Researcher: This site on bacterial inosine-5'-monophosphate dehydrogenase mixes exposed aromatic rings with acidic and basic side chains, so a nanobody has to cover greasy surface while accommodating charges of both signs. Residues are numbered sequentially along each chain.

The target sequence is: MRVEDLMTQKVFTVEPSDMIDRVFFLLHYEKVRHLPVIEKGKVVGIVSDRDLYKALGPKSNSSSITAEGTTELHVLPKKVTHIMHRGVITVTTDTYASKAANLMAENKIGALPVVDAKNKLVGILSATDILKVFAKLEHANEKRVEKIANTHK

The starting nanobody is: QVQLQESGGGLVQAGGSLRLSCAVSGSTVSSLIMGWYRQAPGKQREFVASIFPDGIKLYRDSVKGRFTISRDNAKNTVYLQMNSLKPEDTAVYYCNARRRARDRSLRSDDYWGQGTQVTVSS

Predicted structure:
Amino acid sequence: MRVEDLMTQKVFTVEPSDMIDRVFFLLHYEKVRHLPVIEKGKVVGIVSDRDLYKALGPKSNSSSITAEGTTELHVLPKKVTHIMHRGVITVTTDTYASKAANLMAENKIGALPVVDAKNKLVGILSATDILKVFAKLEHANEKRVEKIANTHK
Amino acid sequence: QVQLQESGGGLVQAGGSLRLSCAVSGSTVSSLIMGWYRQAPGKQREFVASIFPDGIKLYRDSVKGRFTISRDNAKNTVYLQMNSLKPEDTAVYYCNARRRARDRSLRSDDYWGQGTQVTVSS
Repeated sequence: MRVEDLMTQKVFTVEPSDMIDRVFFLLHYEKVRHLPVIEKGKVVGIVSDRDLYKALGPKSNSSSITAEGTTELHVLPKKVTHIMHRGVITVTTDTYASKAANLMAENKIGALPVVDAKNKLVGILSATDILKVFAKLEHANEKRVEKIANTHK
Repeated sequence: QVQLQESGGGLVQAGGSLRLSCAVSGSTVSSLIMGWYRQAPGKQREFVASIFPDGIKLYRDSVKGRFTISRDNAKNTVYLQMNSLKPEDTAVYYCNARRRARDRSLRSDDYWGQGTQVTVSS
């Protein structure tokens, strides 16, 4: 399998000048864990839910629930450029899925932006995408092993 | 399509209070991500507070405990109650509205009001 077989093609992104509220909106409402950072059509960084938590105020439980059950969050006055990871590891559509999985494991990262030759974003591959494929392959292998065992008995 | 009109700004002494209003037309306020931003002369526009459709509120840390964002769905209006005002709160305050993207596309519509001046004197 290659990255293009597993990747998500329509990806939510942010820009370096975006404020943290945009990051919170996308991570919270769109249920995504990683946001590629795009400047002039090129990948310049990545932000995760972990990076958002670093932008929440120190020593606070940065959330509270009002008497009416409303959640309140408090954030530092930061832009995406101040919390994003630079030097993003990217892959291409032709990269083998096994190489992408190794990159994630070796570098302890949860997602890889997928770019073309001009460093333009064409998709994203997540650790969840890899795990879904592993689950399907391992399930199929378990059925094959059970079949072989039953045949020999 | 969405139009925003701010009001309630003015001159107030430090420690005082103001309530800003943002009347929304062209959409239902409860379906939008509503926010307040501010810009002082020579500075970049900065986030102050937001209220999300599900009622989650987000605040700039420096206004914690002093500012409260709320909305009145019957009047289709968002408010910013500003208490314990400081000279550094002096700025033009802008109302902002955003729709949720319905898919993973990059498209988002931001709407801005014209702003209301808040001046906090020593």

Modeller: Every structure and binding outcome here is a prediction from a modelled interface, and none is a measurement. At the start, the binder's CDR2 lies against the target helix carrying F24, F25, H28 and Y29, and pairs backbone to backbone with the target strand from T71 to V75. CDR3 reaches toward target E30 and F12.

Researcher: Hypothetically, would I33V in CDR1 make this binder worse at binding the target or better?

Modeller: Better, by prediction. Isoleucine packs against target F25, whereas valine touches both F25 and Y29, and binder Y37 gains packing on target D21. Removing one carbon may let the binder settle closer to the helix while staying hydrophobic. I33V enters the baseline.

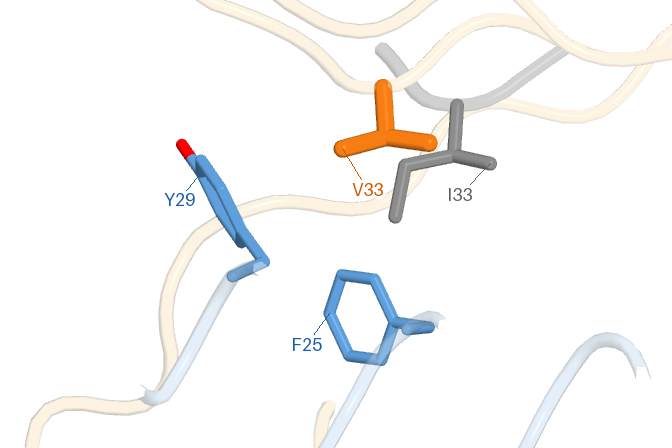
I33V beside target F25 and Y29, with the old side chain gray, the new one orange and target residues blue. Throughout, dashed lines are the polar contacts of just the one model drawn; the text goes by what most predictions agree on, which may be fewer bonds.

Researcher: Is R98N in CDR3 predicted to improve binding, or is it a liability?

Modeller: It's a predicted liability. In the baseline, arginine lies against target F25 and forms a salt bridge with D21, though it also sits near the positive R22. Asparagine holds no lasting contact, and binder Y37 loses its packing on D21. The short amide probably cannot reach the helix, so the baseline keeps arginine.

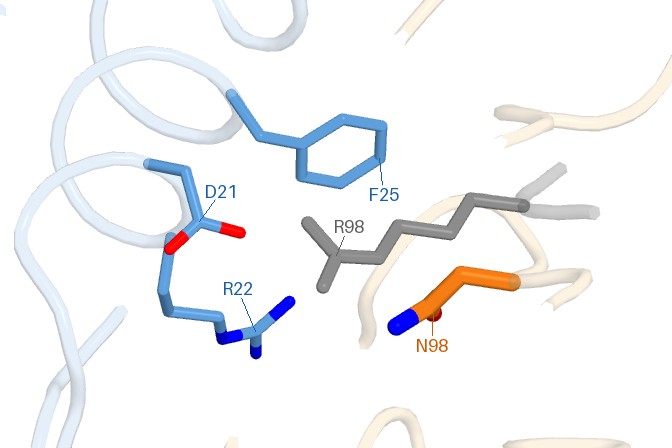
R98N with target D21, R22 and F25.

Researcher: Does R98K make the modelled binder stickier to the target?

Modeller: Yes, it's predicted to be stickier. Lysine keeps the packing on target F25 while shedding both the D21 salt bridge and the close approach to R22. Binder R100 gains a hydrogen bond to the backbone of target Y29, and binder S108 meets F25. Taken with asparagine, this suggests that reaching F25 without crowding R22 matters more than the salt bridge. The baseline becomes I33V/R98K.

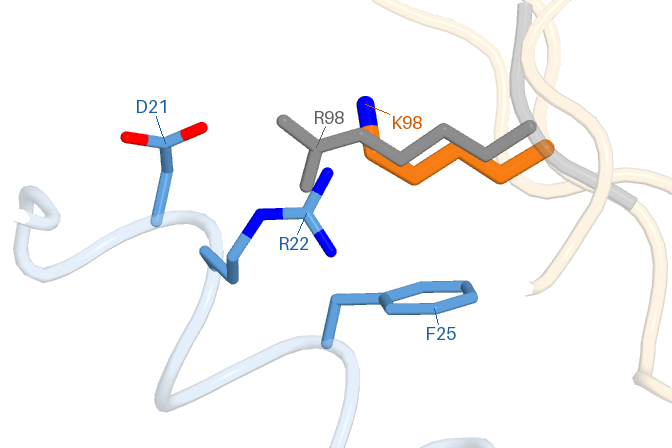
R98K with target D21, R22 and F25.

Researcher: Is predicted binding impaired by R104F in CDR3?

Modeller: Yes, impaired. Both side chains rest on target K10 and F12, so the contacts don't explain the loss. A flexible, charged side chain may simply suit this spot better than a ring. R104 stays.

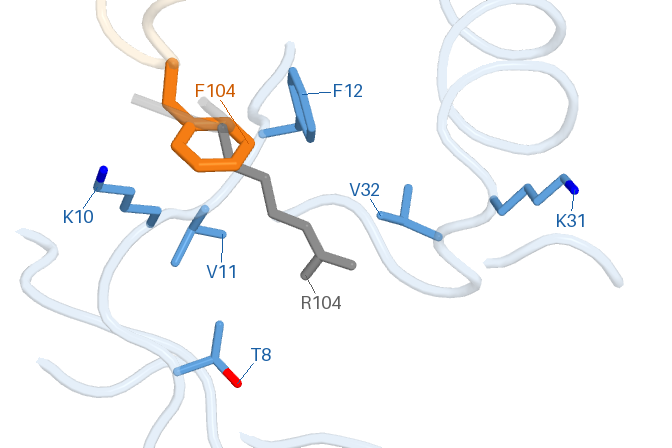
R104F near target K10, V11 and F12.

Researcher: Does the R100H variant, also in CDR3, outperform the baseline at binding?

Modeller: Yes, it's predicted to outperform it. Arginine packs on target Y29 and E30, bonds to the Y29 backbone and forms a salt bridge with E30, but lies close to the positive K31. Histidine keeps the packing and hydrogen-bonds to E30 without that like-charge encounter. This relief plausibly outweighs losing arginine's bonds and the packing by binder Y37 and S108. The baseline is now I33V/R98K/R100H.

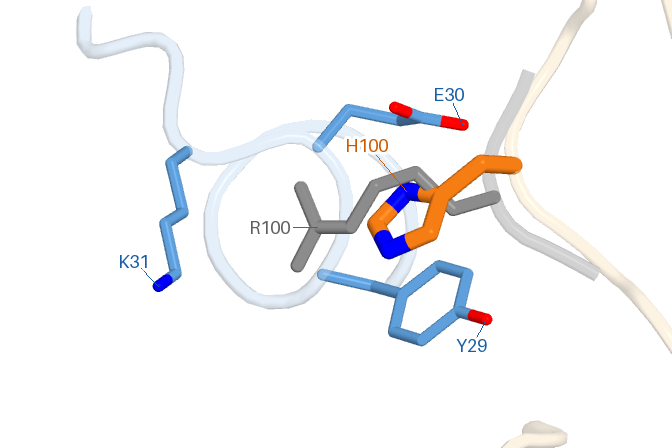
R100H with target Y29, E30 and K31.

Researcher: Would S105N in CDR3 make binding worse or better?

Modeller: Neither, according to the prediction. Serine has no consistent partner on the target, and asparagine only grazes V11. Binder K64 picks up a hydrogen bond to target N61, with no evident benefit. The position seems peripheral, and the swap is not carried forward.

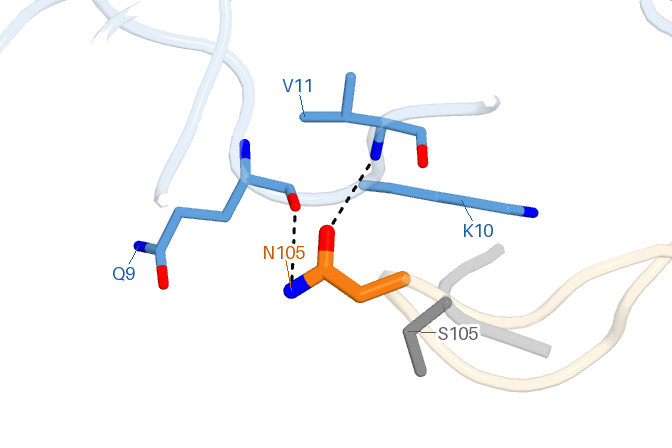
S105N near target Q9, K10 and V11.

Researcher: Does S31P in CDR1 help predicted binding, or is it a liability?

Modeller: Neither; it's predicted to be neutral. Binder residue 31 hydrogen-bonds to target Y29 through its backbone, and proline preserves that bond. New contacts from binder K64 to target N61 and binder R104 to target V11 make no clear difference. The baseline keeps serine.

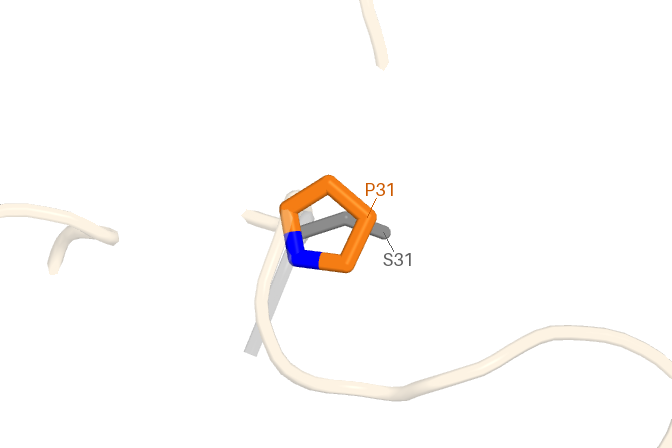
S31P, with no target residue close enough to be drawn.

Researcher: Does L58Y in CDR2 make the binder stickier?

Modeller: No, it's predicted to be far less sticky. Leucine nestles among target D21, F24, L73 and V75, where the helix meets the strand. The tyrosine variant has no reliable pose, so its contacts can't be read. A large ring with a hydroxyl probably doesn't fit that space, and L58 stays.

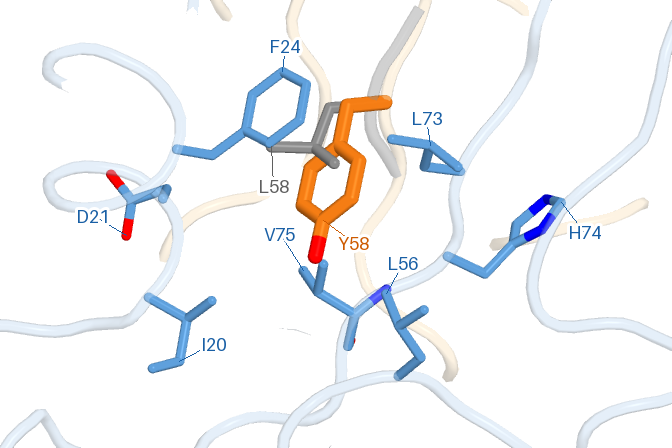
L58Y laid onto the earlier design's pose, among target residues including D21, F24, L73 and V75.

Researcher: Is binding impaired by S31T in CDR1?

Modeller: No, predicted binding is preserved. Threonine makes the same backbone hydrogen bond to target Y29 as serine, and its extra methyl group finds no partner. The baseline is unchanged.

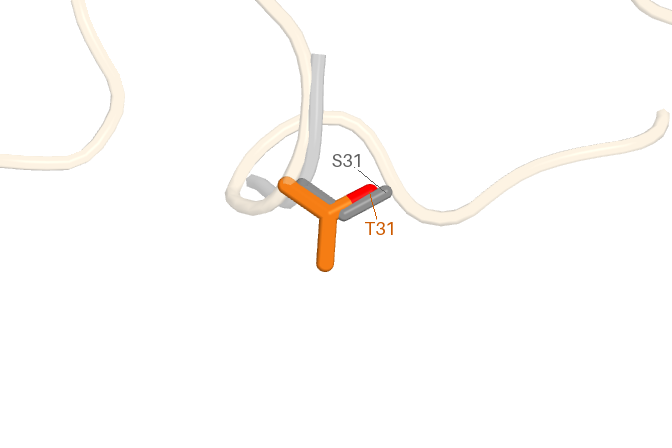
S31T, with no target residue near enough to appear.

Researcher: Does the Y59T variant in CDR2 outperform the baseline?

Modeller: No, they're predicted to perform alike. Tyrosine lies on target E72 and H74. Threonine gives up H74, but still packs on E72 and adds a hydrogen bond to it. Nearby, binder I56 and L58 lose some packing, while Y37, G55 and K57 gain contacts. The backbone bonds to target L73 and V75 survive, which suggests that strand pairing matters more here than the ring. Y59 is retained.

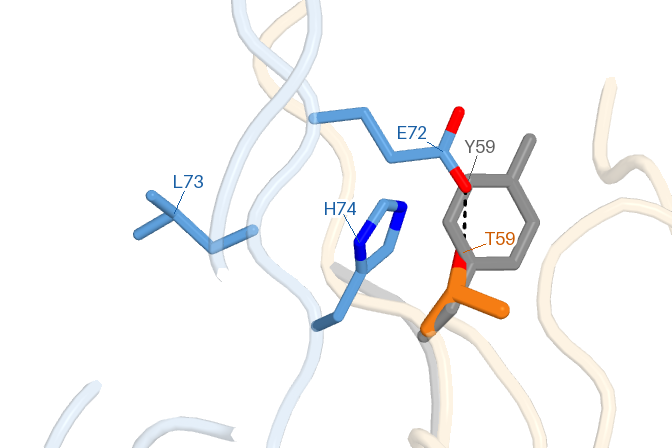
Y59T with target E72, L73 and H74.

Researcher: Hypothetically, would L58E in CDR2 make this binder worse at binding or better?

Modeller: Far worse, by prediction, and no trustworthy pose emerges. Glutamate would put a negative charge where leucine meets target F24, L73 and V75, right beside the acidic D21. Together with tyrosine, it points to a pocket that is selective for both size and nonpolar character. Leucine remains.

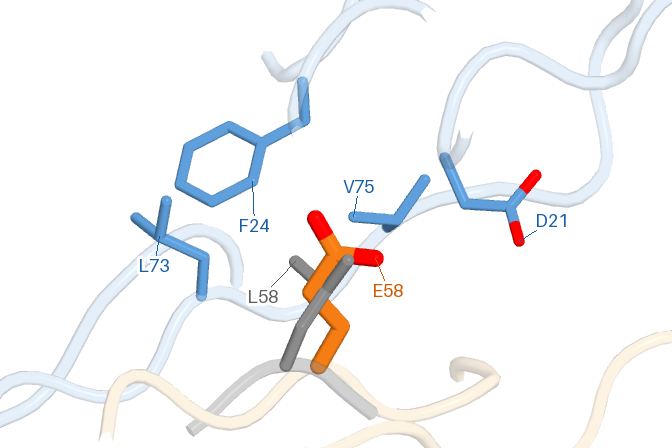
L58E with target D21, F24, L73 and V75.

Researcher: Does D54Y in CDR2 improve binding, or is it a liability?

Modeller: It's a large predicted liability. Aspartate hydrogen-bonds to target H28, while the tyrosine variant can't be placed with confidence. Trading a small carboxylate for a bulky ring likely removes that bond and may crowd the loop. D54 stays.

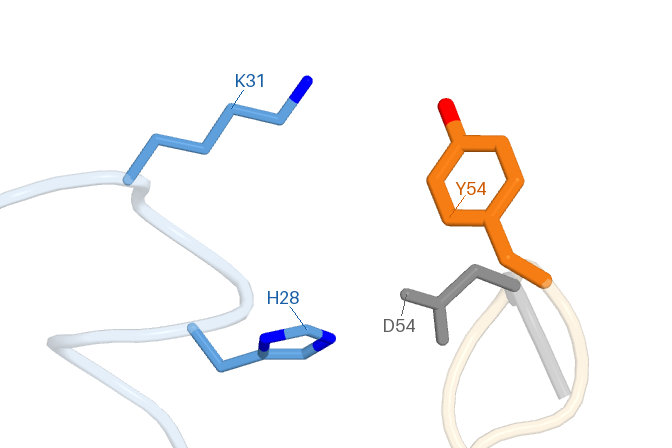
D54Y laid onto the earlier design's pose, near target H28 and K31.

Researcher: Does S105M in CDR3 make the binder stickier to the target?

Modeller: No, far less sticky in the model. Methionine packs on target V11, where serine has no regular contact, and binder D110 gains a salt bridge with target R22. However, binder A101 loses its packing on target F12. Since asparagine is tolerated, the longer hydrophobic side chain may pull the loop out of place, though the contacts hardly account for so large a drop. Serine is kept.

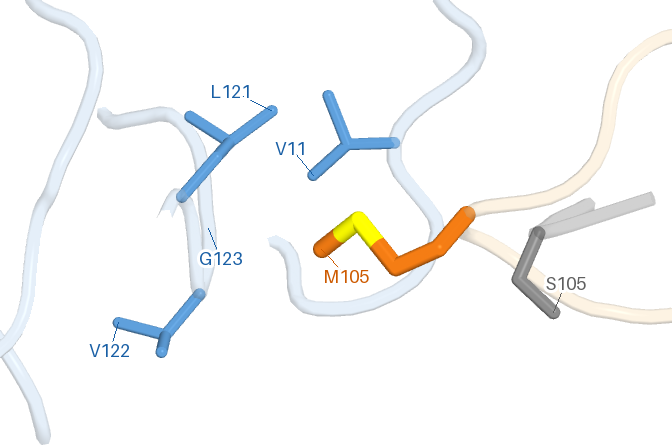
S105M near target V11, L121, V122 and G123.

Researcher: Is binding impaired by R99P in CDR3?

Modeller: Yes, it's predicted to be severely impaired. Arginine only brushes target F25, Y29 and E30, and proline brushes F25 alone. The neighbours change more: binder H100 loses its hydrogen bond to E30, and binder K98 comes near the like charge of target R22, although binder D110 gains a salt bridge with R22. Proline's restricted backbone probably reshapes the loop. The baseline keeps R99.

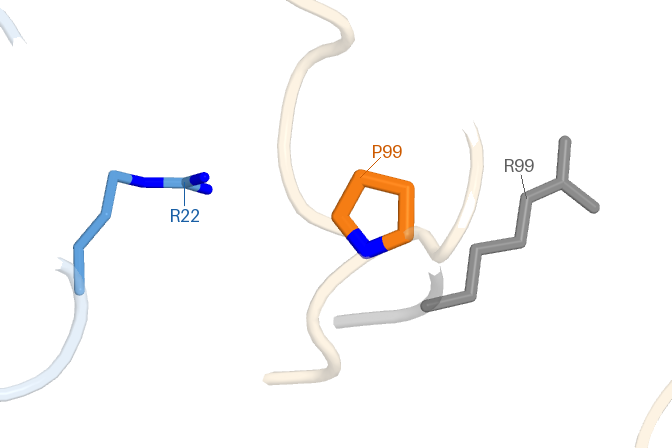
R99P near target R22, with the old binder laid onto the new pose.

Researcher: Does the D54N variant in CDR2 outperform the baseline?

Modeller: No, it's predicted to underperform by a wide margin. Asparagine is nearly the size of aspartate, yet it fails to keep the hydrogen bond to target H28. Binder F52 and I56 also lose their packing on H28, and Y37's new packing on target D21 doesn't compensate. Bulk can't explain this, so the carboxylate itself appears to matter. Aspartate stays.

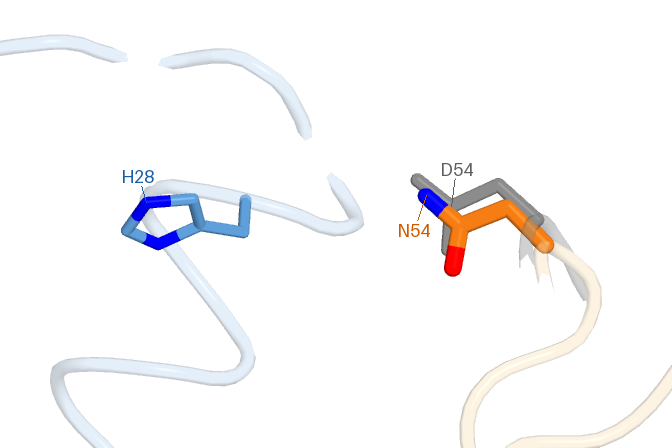
D54N beside target H28.

Researcher: Would S31R in CDR1 make binding worse or better?

Modeller: Neither is predicted. The backbone bond to target Y29 persists, and the long side chain adds no contact. Serine, proline, threonine and arginine all behave alike, as expected of a position that binds through its main chain. The baseline doesn't change.

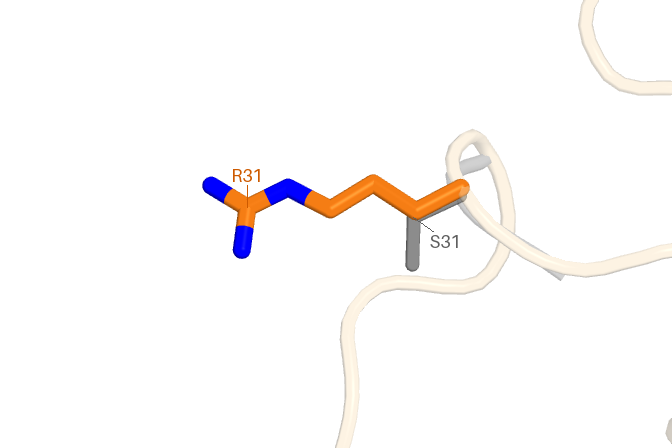
S31R, with no target residue within drawing range.

Researcher: Does K57R in CDR2 improve binding, or is it a liability?

Modeller: Neither; the prediction is neutral. Lysine packs on target T70 and E72. Arginine hydrogen-bonds to T70 and adds a salt bridge to the packing on E72, while binder K64 bonds to the backbone of target N61. Both residues keep the backbone pairing with target T71 and L73. The extra polar bonds may do little more than replace bonds to water. K57 is retained.

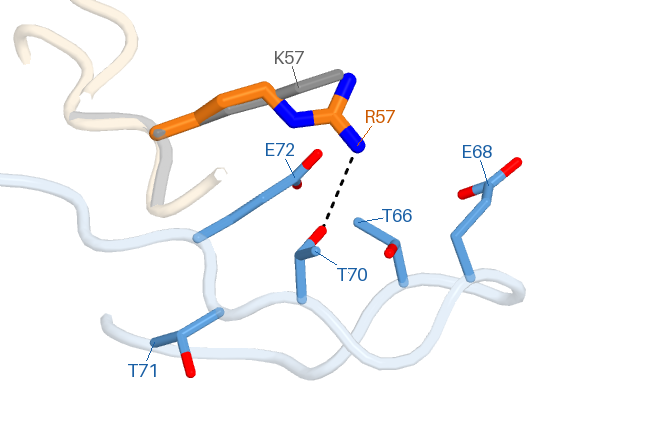
K57R with target residues including T70, T71 and E72.

Researcher: Does D54G in CDR2 make the binder stickier?

Modeller: No, it's predicted to be less sticky, though the loss is smaller than with tyrosine or asparagine. Glycine has no side chain to bond with target H28. Binder I56 loses its packing on target F24, while Y37 gains packing on target D21. Glycine's flexibility may soften the damage, but each of these replacements removes the carboxylate and falls short. D54 remains.

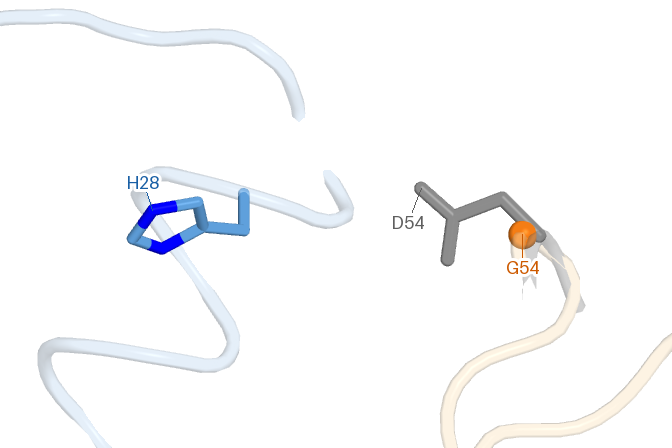
D54G beside target H28.

Researcher: Which design comes out best overall?

Modeller: I33V/R98K/R100H, which has a confidently modelled interface and is predicted to bind far better than the starting nanobody.

Its sequence is: QVQLQESGGGLVQAGGSLRLSCAVSGSTVSSLVMGWYRQAPGKQREFVASIFPDGIKLYRDSVKGRFTISRDNAKNTVYLQMNSLKPEDTAVYYCNAKRHARDRSLRSDDYWGQGTQVTVSS

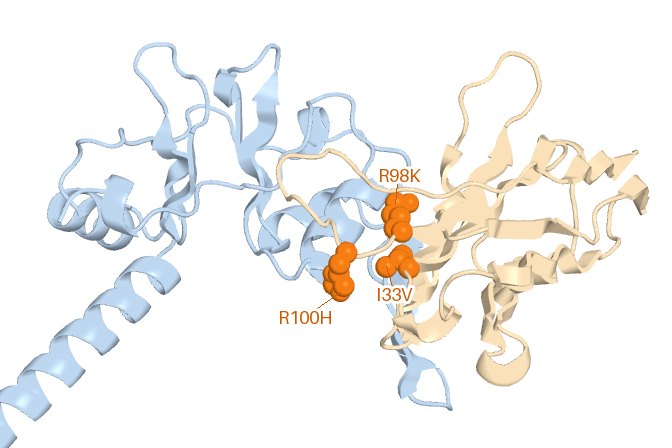
The final complex, with the target pale blue, the binder pale orange and the side chains that differ from the start as orange spheres.

Researcher: What does this target want from a binder?

Modeller: The predictions favor a snug hydrophobic fit against the helix. That means leucine at binder position 58 among target F24, L73 and V75, and a small valine at 33 against F25 and Y29. Binder F47, F52 and I56 add to that surface, though they are untested. Position 54 favors aspartate, which bonds to target H28. Binder positions 57, 59 and 61 pair with the target strand through their backbones, and 57 and 59 allow some side-chain variation, as does 31 in CDR1.

In CDR3, the predictions favor lysine at 98 to reach target F25, histidine at 100 to bond with E30, and arginine over phenylalanine at 104. Salt bridges seem worth little when they bring a positive charge close to target R22 or K31. The changes to avoid are a bulky or charged residue at binder position 58, loss of the carboxylate at 54, a short amide at 98, proline at 99 and methionine at 105.